Designing a minibinder for a Bacteroidales DUF4783 domain-containing protein

The target is a DUF4783 domain-containing protein from Bacteroidales.

Target sequence: MKVFTKIFTVLSLFVSGVSGYAASDSYDVFVPIAKYLGQGDAEKLSAWFDDNLEITIMSTTNDSSKNQAKQILKAFFSKHTPRSFEISHTASRSNSKYALGFLNAGGEVFEVTIFVSDCGGTYKIQQLKIDRIR

Starting binder sequence: SLVEEIKYAIRVFKQPARLLIEDIKKTKKKIKEEEKKGGKNKKKLEKLKEKEENLKDLLEGVEETLIELYELLEEEIKEEKKNGGGDDKNQ

Predicted starting complex, target first:
């Protein structure tokens, strides 16, 4: 019993790509975001962008409008077709959430970080980073 | 083993901690650059300061998780020694 409790505690901190979703909140903004990243659907993903955001693709950072970021992401997906995306960790505080995940695209694996903030009652992506894992 | 699973979780949670630290440093740099301009773009400066605060709050949460994992690791190593798995050499 104590061994299972310790394993469950470690797993609950570690394994859920949407940790905290089922335990504390009926809605998790990372559920649709992860879906659209894995589908390579820049159109639907961009609905979660703030009007302006920071987007980094393989160490090139742009302070972009929503539409500019969408076009940058479309270009990335056309070169690296997503096959899957798995959230590894999430963190949440009162007005912000952070996710670290791994995107399998075009036979490569990319490290993805997503920072969202509450913008008038709706979480919006403030920062999206996609970097190649070496 | 449970010890190795906890060690793995610690390594994985260090990743977002490192990334958050990097993002905080970049945000602090952007704030300094805006302040050099005399803070003329007050909305941009306010948004950057809010971002820094939010990133620091997120880092604190990840650090709390890491502290819990290190405590679990210490406890599990102690339990393995008690059950003979980590028995020292009684020589």
């Amino acid at each position: 019993m104590k061994v299972f409790t310790k394993i469950f505690t470690v797993l609950s901190l570690f394994v859920s790509g949407v940790s905290g979703y089922a335990a504390s909140d009926s809605y998790d903004v990372f559920v649709p975001i992860a879906k659209y990243l894995g589908q390579g659907d820049a159109e639907k993903l961009s609905a979660w962008f703030d009007d302006n955001l920071e987007i980094t693709i393989m160490s090139t950072t742009n302070d972009s409008s929503k539409n500019q970021a969408k076009q940058i992401l479309k270009a990335f997906f056309s070169k690296h077709t997503p096959r899957s995306f798995e959230i590894s960790h999430t963190a949440s505080r009162s007005n912000s959430k952070y996710a670290l995940g791994f995107l399998n695209a075009g036979g490569e694996v990319f490290e993805v970080t997503i920072f969202v903030s509450d913008c008038g009652g709706t979480y919006k992506i403030q920062q999206l980073k996609i970097d190649r894992i070496r | 083993s449970l010890v190795e699973e906890i060690k793995y979780a610690i390594r994985v949670f260090k990743q977002p901690a490192r990334l958050l630290i990097e993002d905080i440093k970049k945000t602090k740099k952007k704030i300094k650059e805006e302040e050099k301009k005399g803070g003329k773009n007050k909305k941009k400066l306010e948004k950057l300061k809010e971002k820094e605060e939010n990133l620091k709050d997120l880092l604190e949460g990840v650090e709390e998780t890491l502290i819990e994992l290190y405590e679990l690791l210490e406890e599990e190593i102690k339990e393995e020694k008690k059950n003979g798995g980590g028995d020292d050499k009684n020589q």

All structures and binding effects described here are predicted by computation, not measured in a laboratory.

What is the predicted binding outcome of editing the starting binder with A9F and K47S?

Result: A reduction. A9, in the binder's first helix, rests against target F14, while K47, in its second, forms a salt bridge with target loop residue D50. The candidate has no reliable bound position. Phenylalanine may crowd the site, and serine lacks the charge for that bridge.

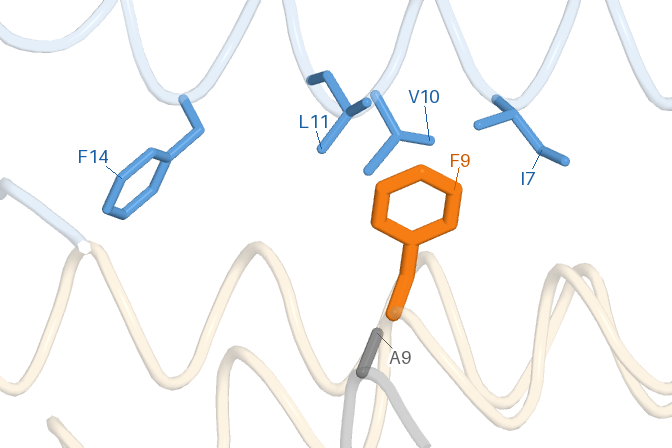
A9F near target V10 and F14, with the old side chain gray, the new one orange and target residues blue. In every panel, a dashed line is a polar contact in that particular model; only those that persist from model to model count as bonds in the text.

Is the N54Y and E79M candidate a weaker or stronger predicted partner for the target?

Result: Apparently neither. In the second helix, N54 lies against target S96 and F115. Tyrosine reaches further, adding target A91 through R93 and hydrogen bonding to S96 and the K97 backbone, while M79 loses a faint touch on target K6. The binder also sits differently, so extra contacts need not mean a better fit. The starting design stays.

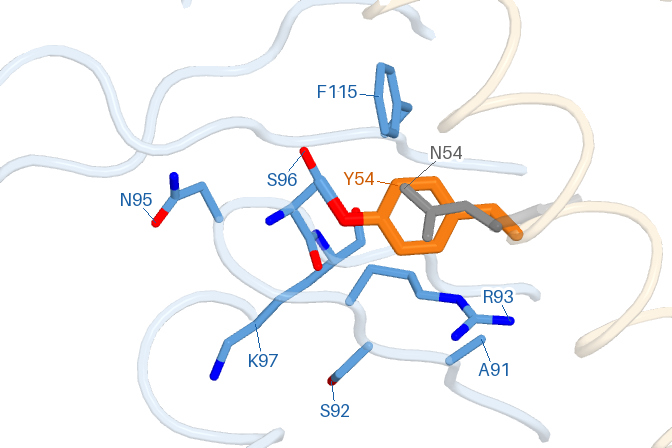
N54Y near target R93, S96 and F115, with the old binder overlaid on the new pose.

Is predicted binding better after L2A and D23A, or not?

Result: Not. It's far worse, with no dependable pose. In the first helix, L2 leans on target K6 and I7, and D23 hydrogen bonds to Q127 and pairs with K129 on a target strand. Alanine offers less greasy surface than leucine and none of aspartate's polar chemistry, so either loss could matter.

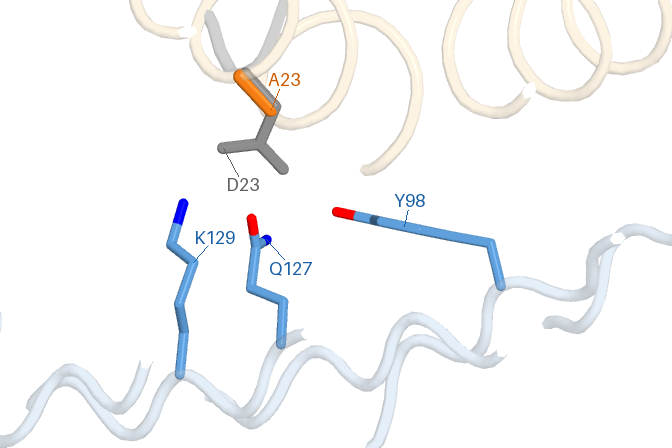
D23A near target Y98, Q127 and K129, overlaid on the earlier pose.

What do L58Y and T65F do to predicted binding?

Result: They reduce it greatly, leaving the binder's placement uncertain. L58, in the second helix, nestles among target strand residues A91 through R93, S96 through Y98, and F115. Tyrosine might bury its hydroxyl there without a partner. T65 only grazes target L13, and a ring in its place could also interfere.

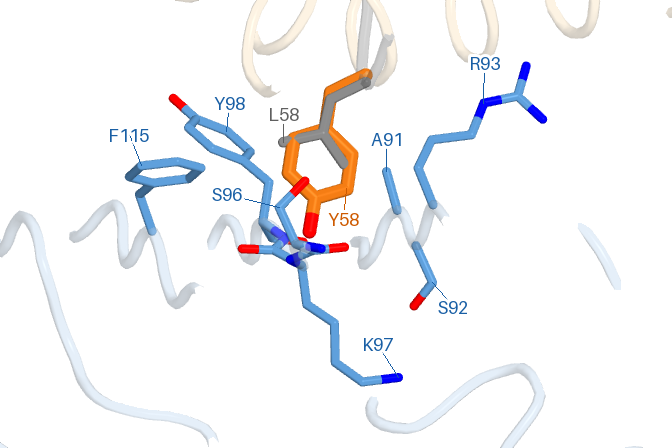
L58Y among target A91, R93, Y98 and F115, overlaid on the earlier pose.

Do E5N and K30E make a weaker or stronger predicted partner?

Result: Much weaker, it appears, and no clear pose emerges. Both lie in the first helix. E5 hardly meets target V10, but K30 forms salt bridges with target E54 and D63. Reversing its charge would turn attraction into repulsion, making K30E the likelier cause.

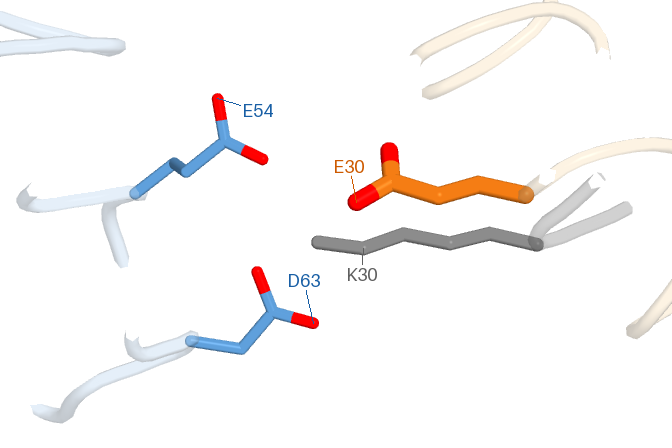
K30E beside target E54 and D63.

Is predicted binding better after L58Q and L69V, or not?

Result: Not. It's much worse, without a trustworthy pose. L69, further along the second helix, has no lasting target contact, though valine suits helices less well. Glutamine at 58 brings a polar amide where leucine meets target Y98 and F115, plausibly a poor exchange.

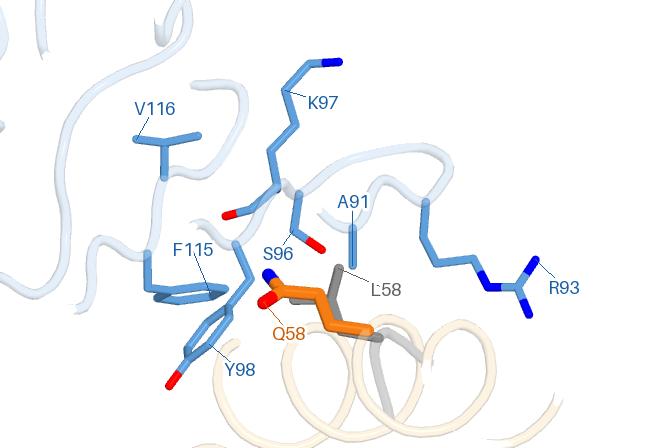
L58Q near target A91, Y98 and F115, overlaid on the earlier pose.

What is the predicted binding outcome of K47Y and L58H?

Result: A large reduction, with the pose unresolved. Tyrosine removes the charge facing target D50, and histidine puts a polar ring into leucine's pocket. Either could be responsible.

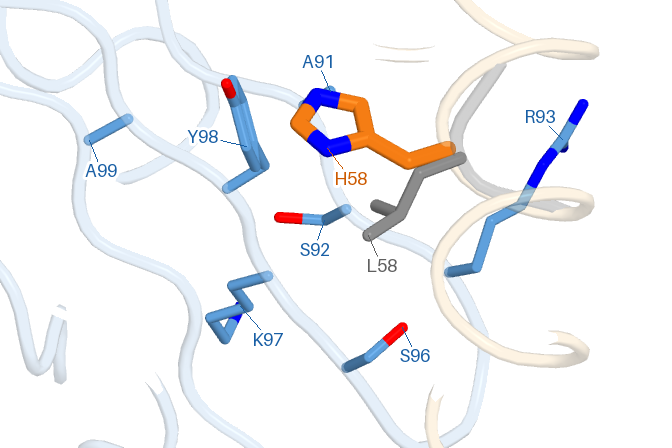
L58H near target A91, R93 and Y98, overlaid on the earlier pose.

Is the candidate with K47L, D57K, L58F and L69E a weaker or stronger predicted partner?

Result: Far weaker, it appears, with no convincing bound arrangement. These second-helix edits remove the bridge to target D50, enlarge the pocket residue and add charge at 69. Also, D57 lies against target R93 with a backbone hydrogen bond, and lysine there could repel the arginine. No single edit can be blamed, and the starting design remains the best design so far.

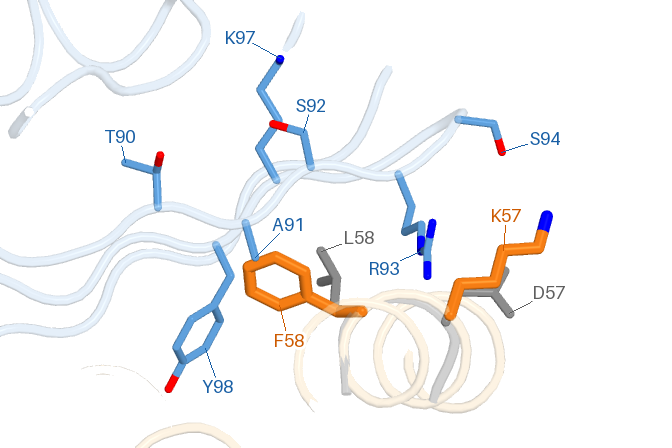
L58F and D57K near target A91, R93 and Y98, overlaid on the earlier pose.

Is predicted binding better after P16F and L55F, or not?

Result: Better, yes, by a wide margin. In the first helix, P16 touches only target L100, whereas F16 spreads across H89, T90, Y98 and L100. In the second, F55 keeps leucine's contact with target F115 and adds Y98. The pose shifts, and binder Q15 gains a hydrogen bond to target E111. The rings probably cover the strands more fully, and losing proline may steady the helix. Both edits carry forward in the best design so far.

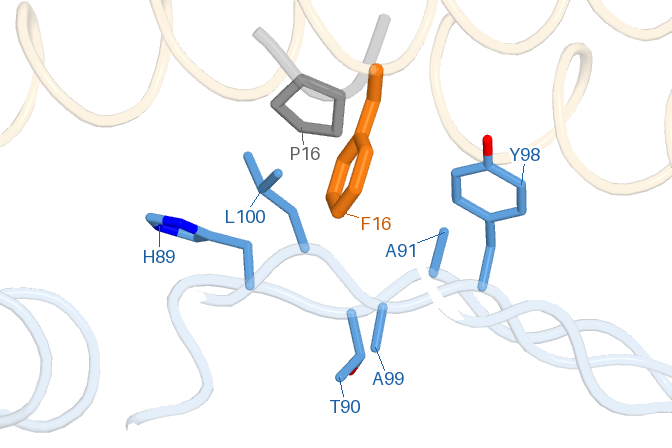
P16F against target H89, T90, Y98 and L100.

What happens to predicted binding with F55L and L58Q?

Result: It falls sharply, and the pose becomes uncertain. F55L removes the ring lying against target Y98 and F115, while L58Q makes the neighbouring pocket residue polar. Both plausibly erode the same hydrophobic patch.

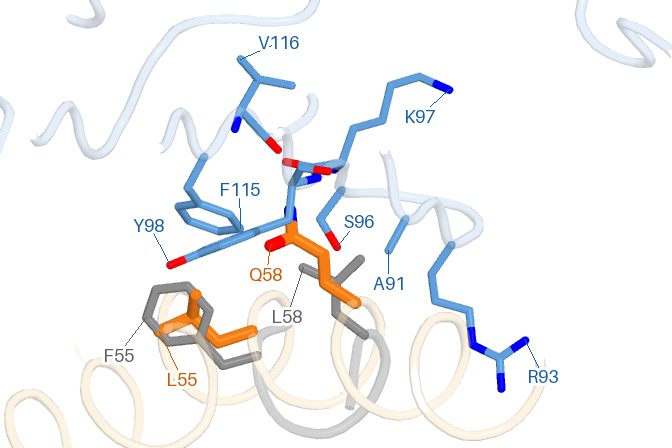
L58Q and F55L near target Y98 and F115, overlaid on the earlier pose.

Do A9V, F13I, Q15L and L58F make a weaker or stronger predicted partner?

Result: Stronger, it appears. In the first helix, position 9 stays out of steady contact, and I13 settles against target F14 and H89, where phenylalanine only brushed H89. L15 trades the hydrogen bond to target E111 for packing against L100, F102 and E111. F58 meets the same pocket residues as leucine, perhaps more snugly, so the pocket can evidently hold a nonpolar ring. Binder N54 now hydrogen bonds to target S96, and binder E64 loses its bridge to target R93. The edits share the credit, and all carry forward.

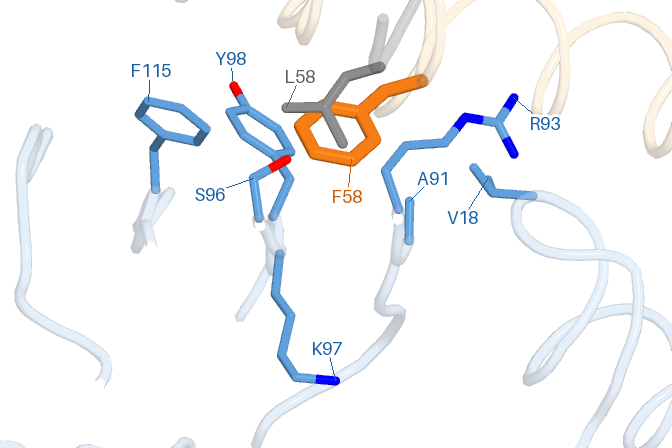
L58F among target A91, R93, Y98 and F115.

Is predicted binding better after N54A and G61M, or not?

Result: Better, yes. In the second helix, A54 gives up the hydrogen bond to target S96 but rests against R93 and F115. G61 has no steady contact, while methionine reaches target loop residue G17. Both new residues also favor helices, which may contribute. This candidate becomes the best design so far.

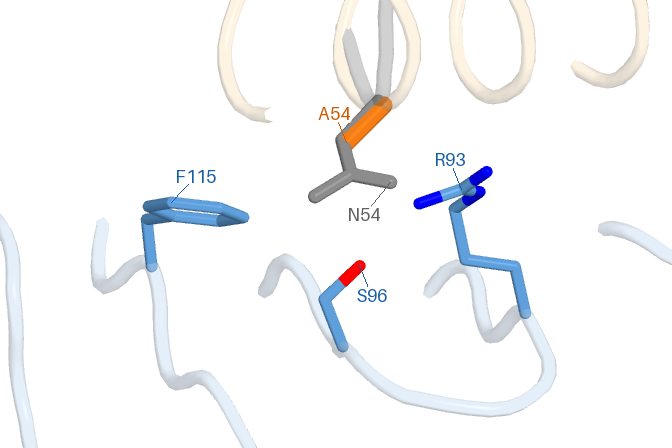
N54A beside target R93, S96 and F115.

What is the predicted binding outcome of L15A and M61I?

Result: A reduction. A15 loses leucine's hold on target L100 and F102 and just skims E111. I61 leaves target G17 and only grazes S92. Both replacements seem too short to preserve the packing, and neither is kept.

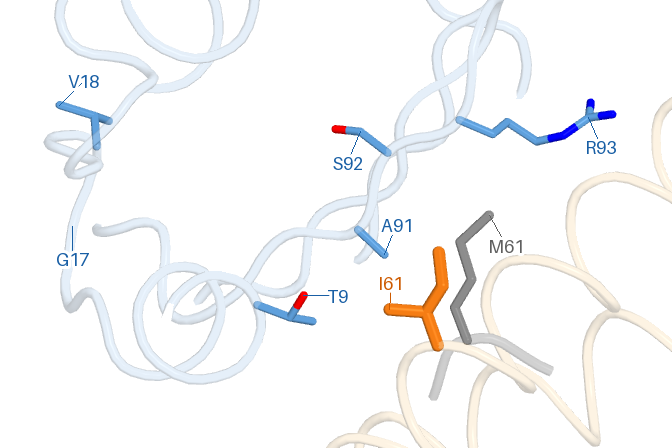
M61I near target G17, V18 and S92.

Is the E22W and K30L candidate a weaker or stronger predicted partner?

Result: Weaker, it appears. In the first helix, E22 has no steady contact, and tryptophan manages only a light touch on target K129. L30 loses the salt bridges to target E54 and D63 and gains nothing, again suggesting that this acidic patch prefers a positive charge.

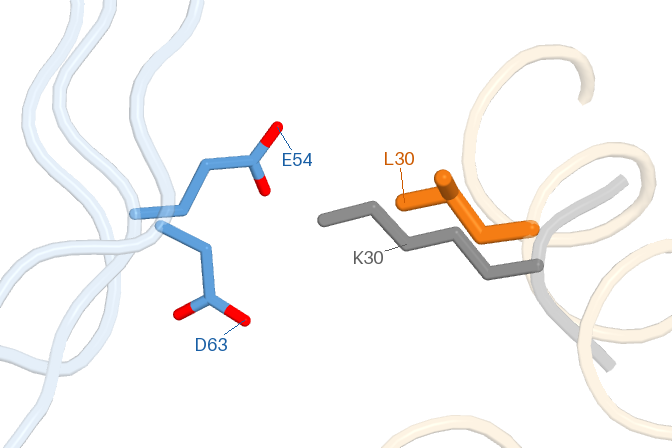
K30L near target E54 and D63.

Is predicted binding better after F16Q and E50D, or not?

Result: Not. It's far worse. Q16 still meets target H89 and Y98 but loses T90 and L100, while D50, in the binder's second helix, drops a marginal contact with target R93. New packing of binder L69 and L72 on target V10 and K6, respectively, does not compensate. Losing the ring is the likelier cause.

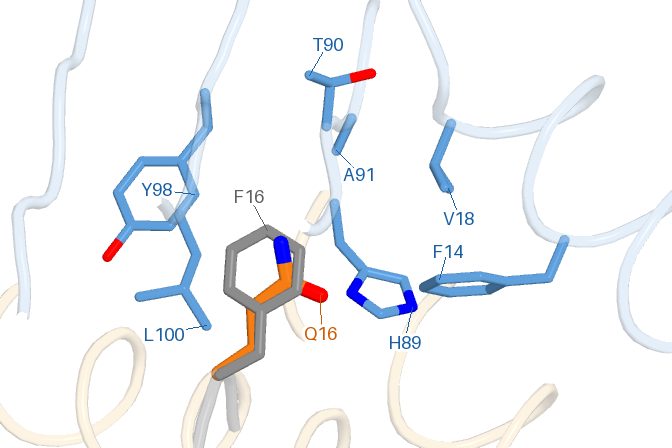
F16Q near target H89, T90, Y98 and L100.

What is the predicted binding outcome of L2F and E68T?

Result: No meaningful shift. By now, position 2 has no steady target contact as either leucine or phenylalanine. T68, in the second helix, loses only a glancing contact with target V15. Both positions seem peripheral, and the edits are dropped.

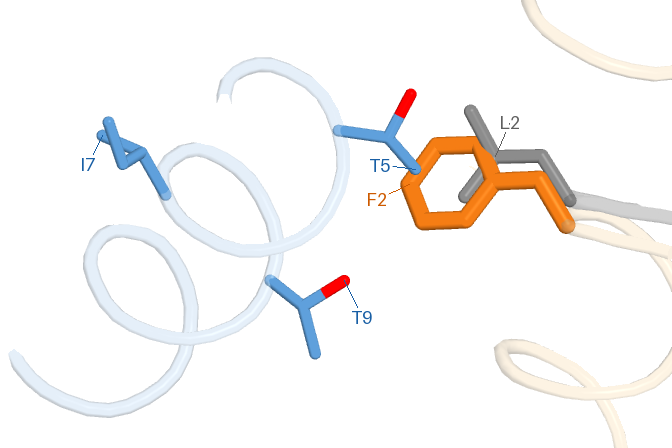
L2F with target T5, I7 and T9.

Do I13T, R18K, K26R and E68V make a weaker or stronger predicted partner?

Result: Apparently neither. In the first helix, T13 swaps packing on target H89 for a hydrogen bond, and K18 loses a faint contact with target E111. R26 keeps lysine's bridge to target E54, packs against T61 instead of hydrogen bonding to it, and no longer crowds the like-charged K129. V68 brushes target V10 rather than V15, and binder T65 gains target F14. These trades may be small or may cancel, and the best design so far stands.

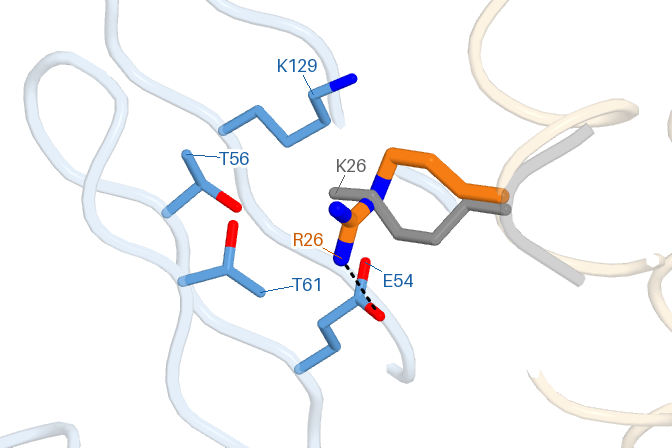
K26R near target E54, T61 and K129.

Is predicted binding better after D23H and F58L, or not?

Result: Not. It's far worse, with no reliable pose. D23 hydrogen bonds to target Y98 and Q127 and pairs with K129, a bridge that histidine cannot form. F58L shrinks the pocket residue, but leucine worked there in earlier designs, so suspicion falls mainly on D23H.

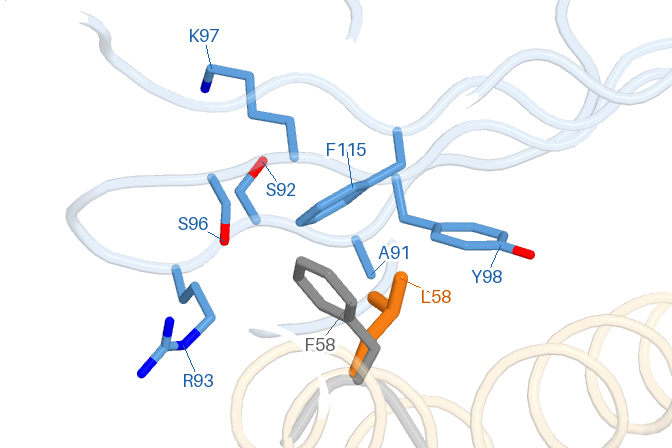
F58L among target A91, R93, Y98 and F115, overlaid on the earlier pose.

The best design overall carries A9V, F13I, Q15L, P16F, N54A, L55F, L58F and G61M. It is predicted to bind far better than the start, with a confidently modelled interface.

Final binder sequence: SLVEEIKYVIRVIKLFARLLIEDIKKTKKKIKEEEKKGGKNKKKLEKLKEKEEAFKDFLEMVEETLIELYELLEEEIKEEKKNGGGDDKNQ

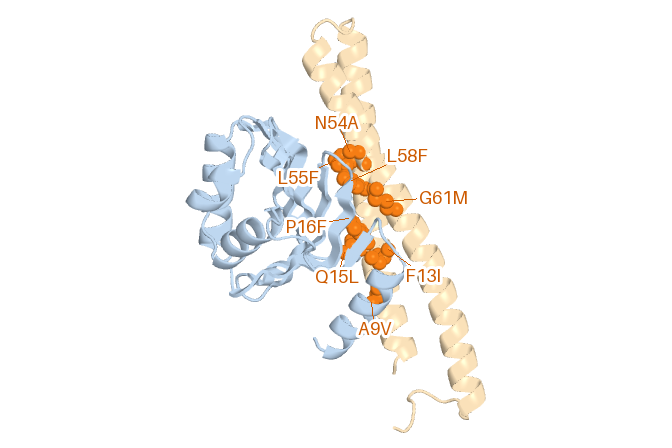
The final complex, with the target pale blue, the binder pale orange and side chains that differ from the start as orange spheres.

The predictions favor hydrophobic coverage of the target's strands. Binder F16, F55 and F58 surround target Y98, with F16 extending to H89 and L100, and the other rings to F115. Binder V12, I13, L15, L19 and L20 widen that cover, small A54 fits beside target R93, and long M61 reaches target G17.

Around this core, they favor complementary charges: binder D23 facing target K129, K26 and K30 facing the acidic patch around target E54, K47 facing target D50, and D57 facing target R93. Binder K51 adds a hydrogen bond to target Q127. Although edits were always tested in combination, the predictions argue against polar side chains at 16 or 58, shorter ones at 15 or 61, and removing or reversing the charges at 23, 30 and 47.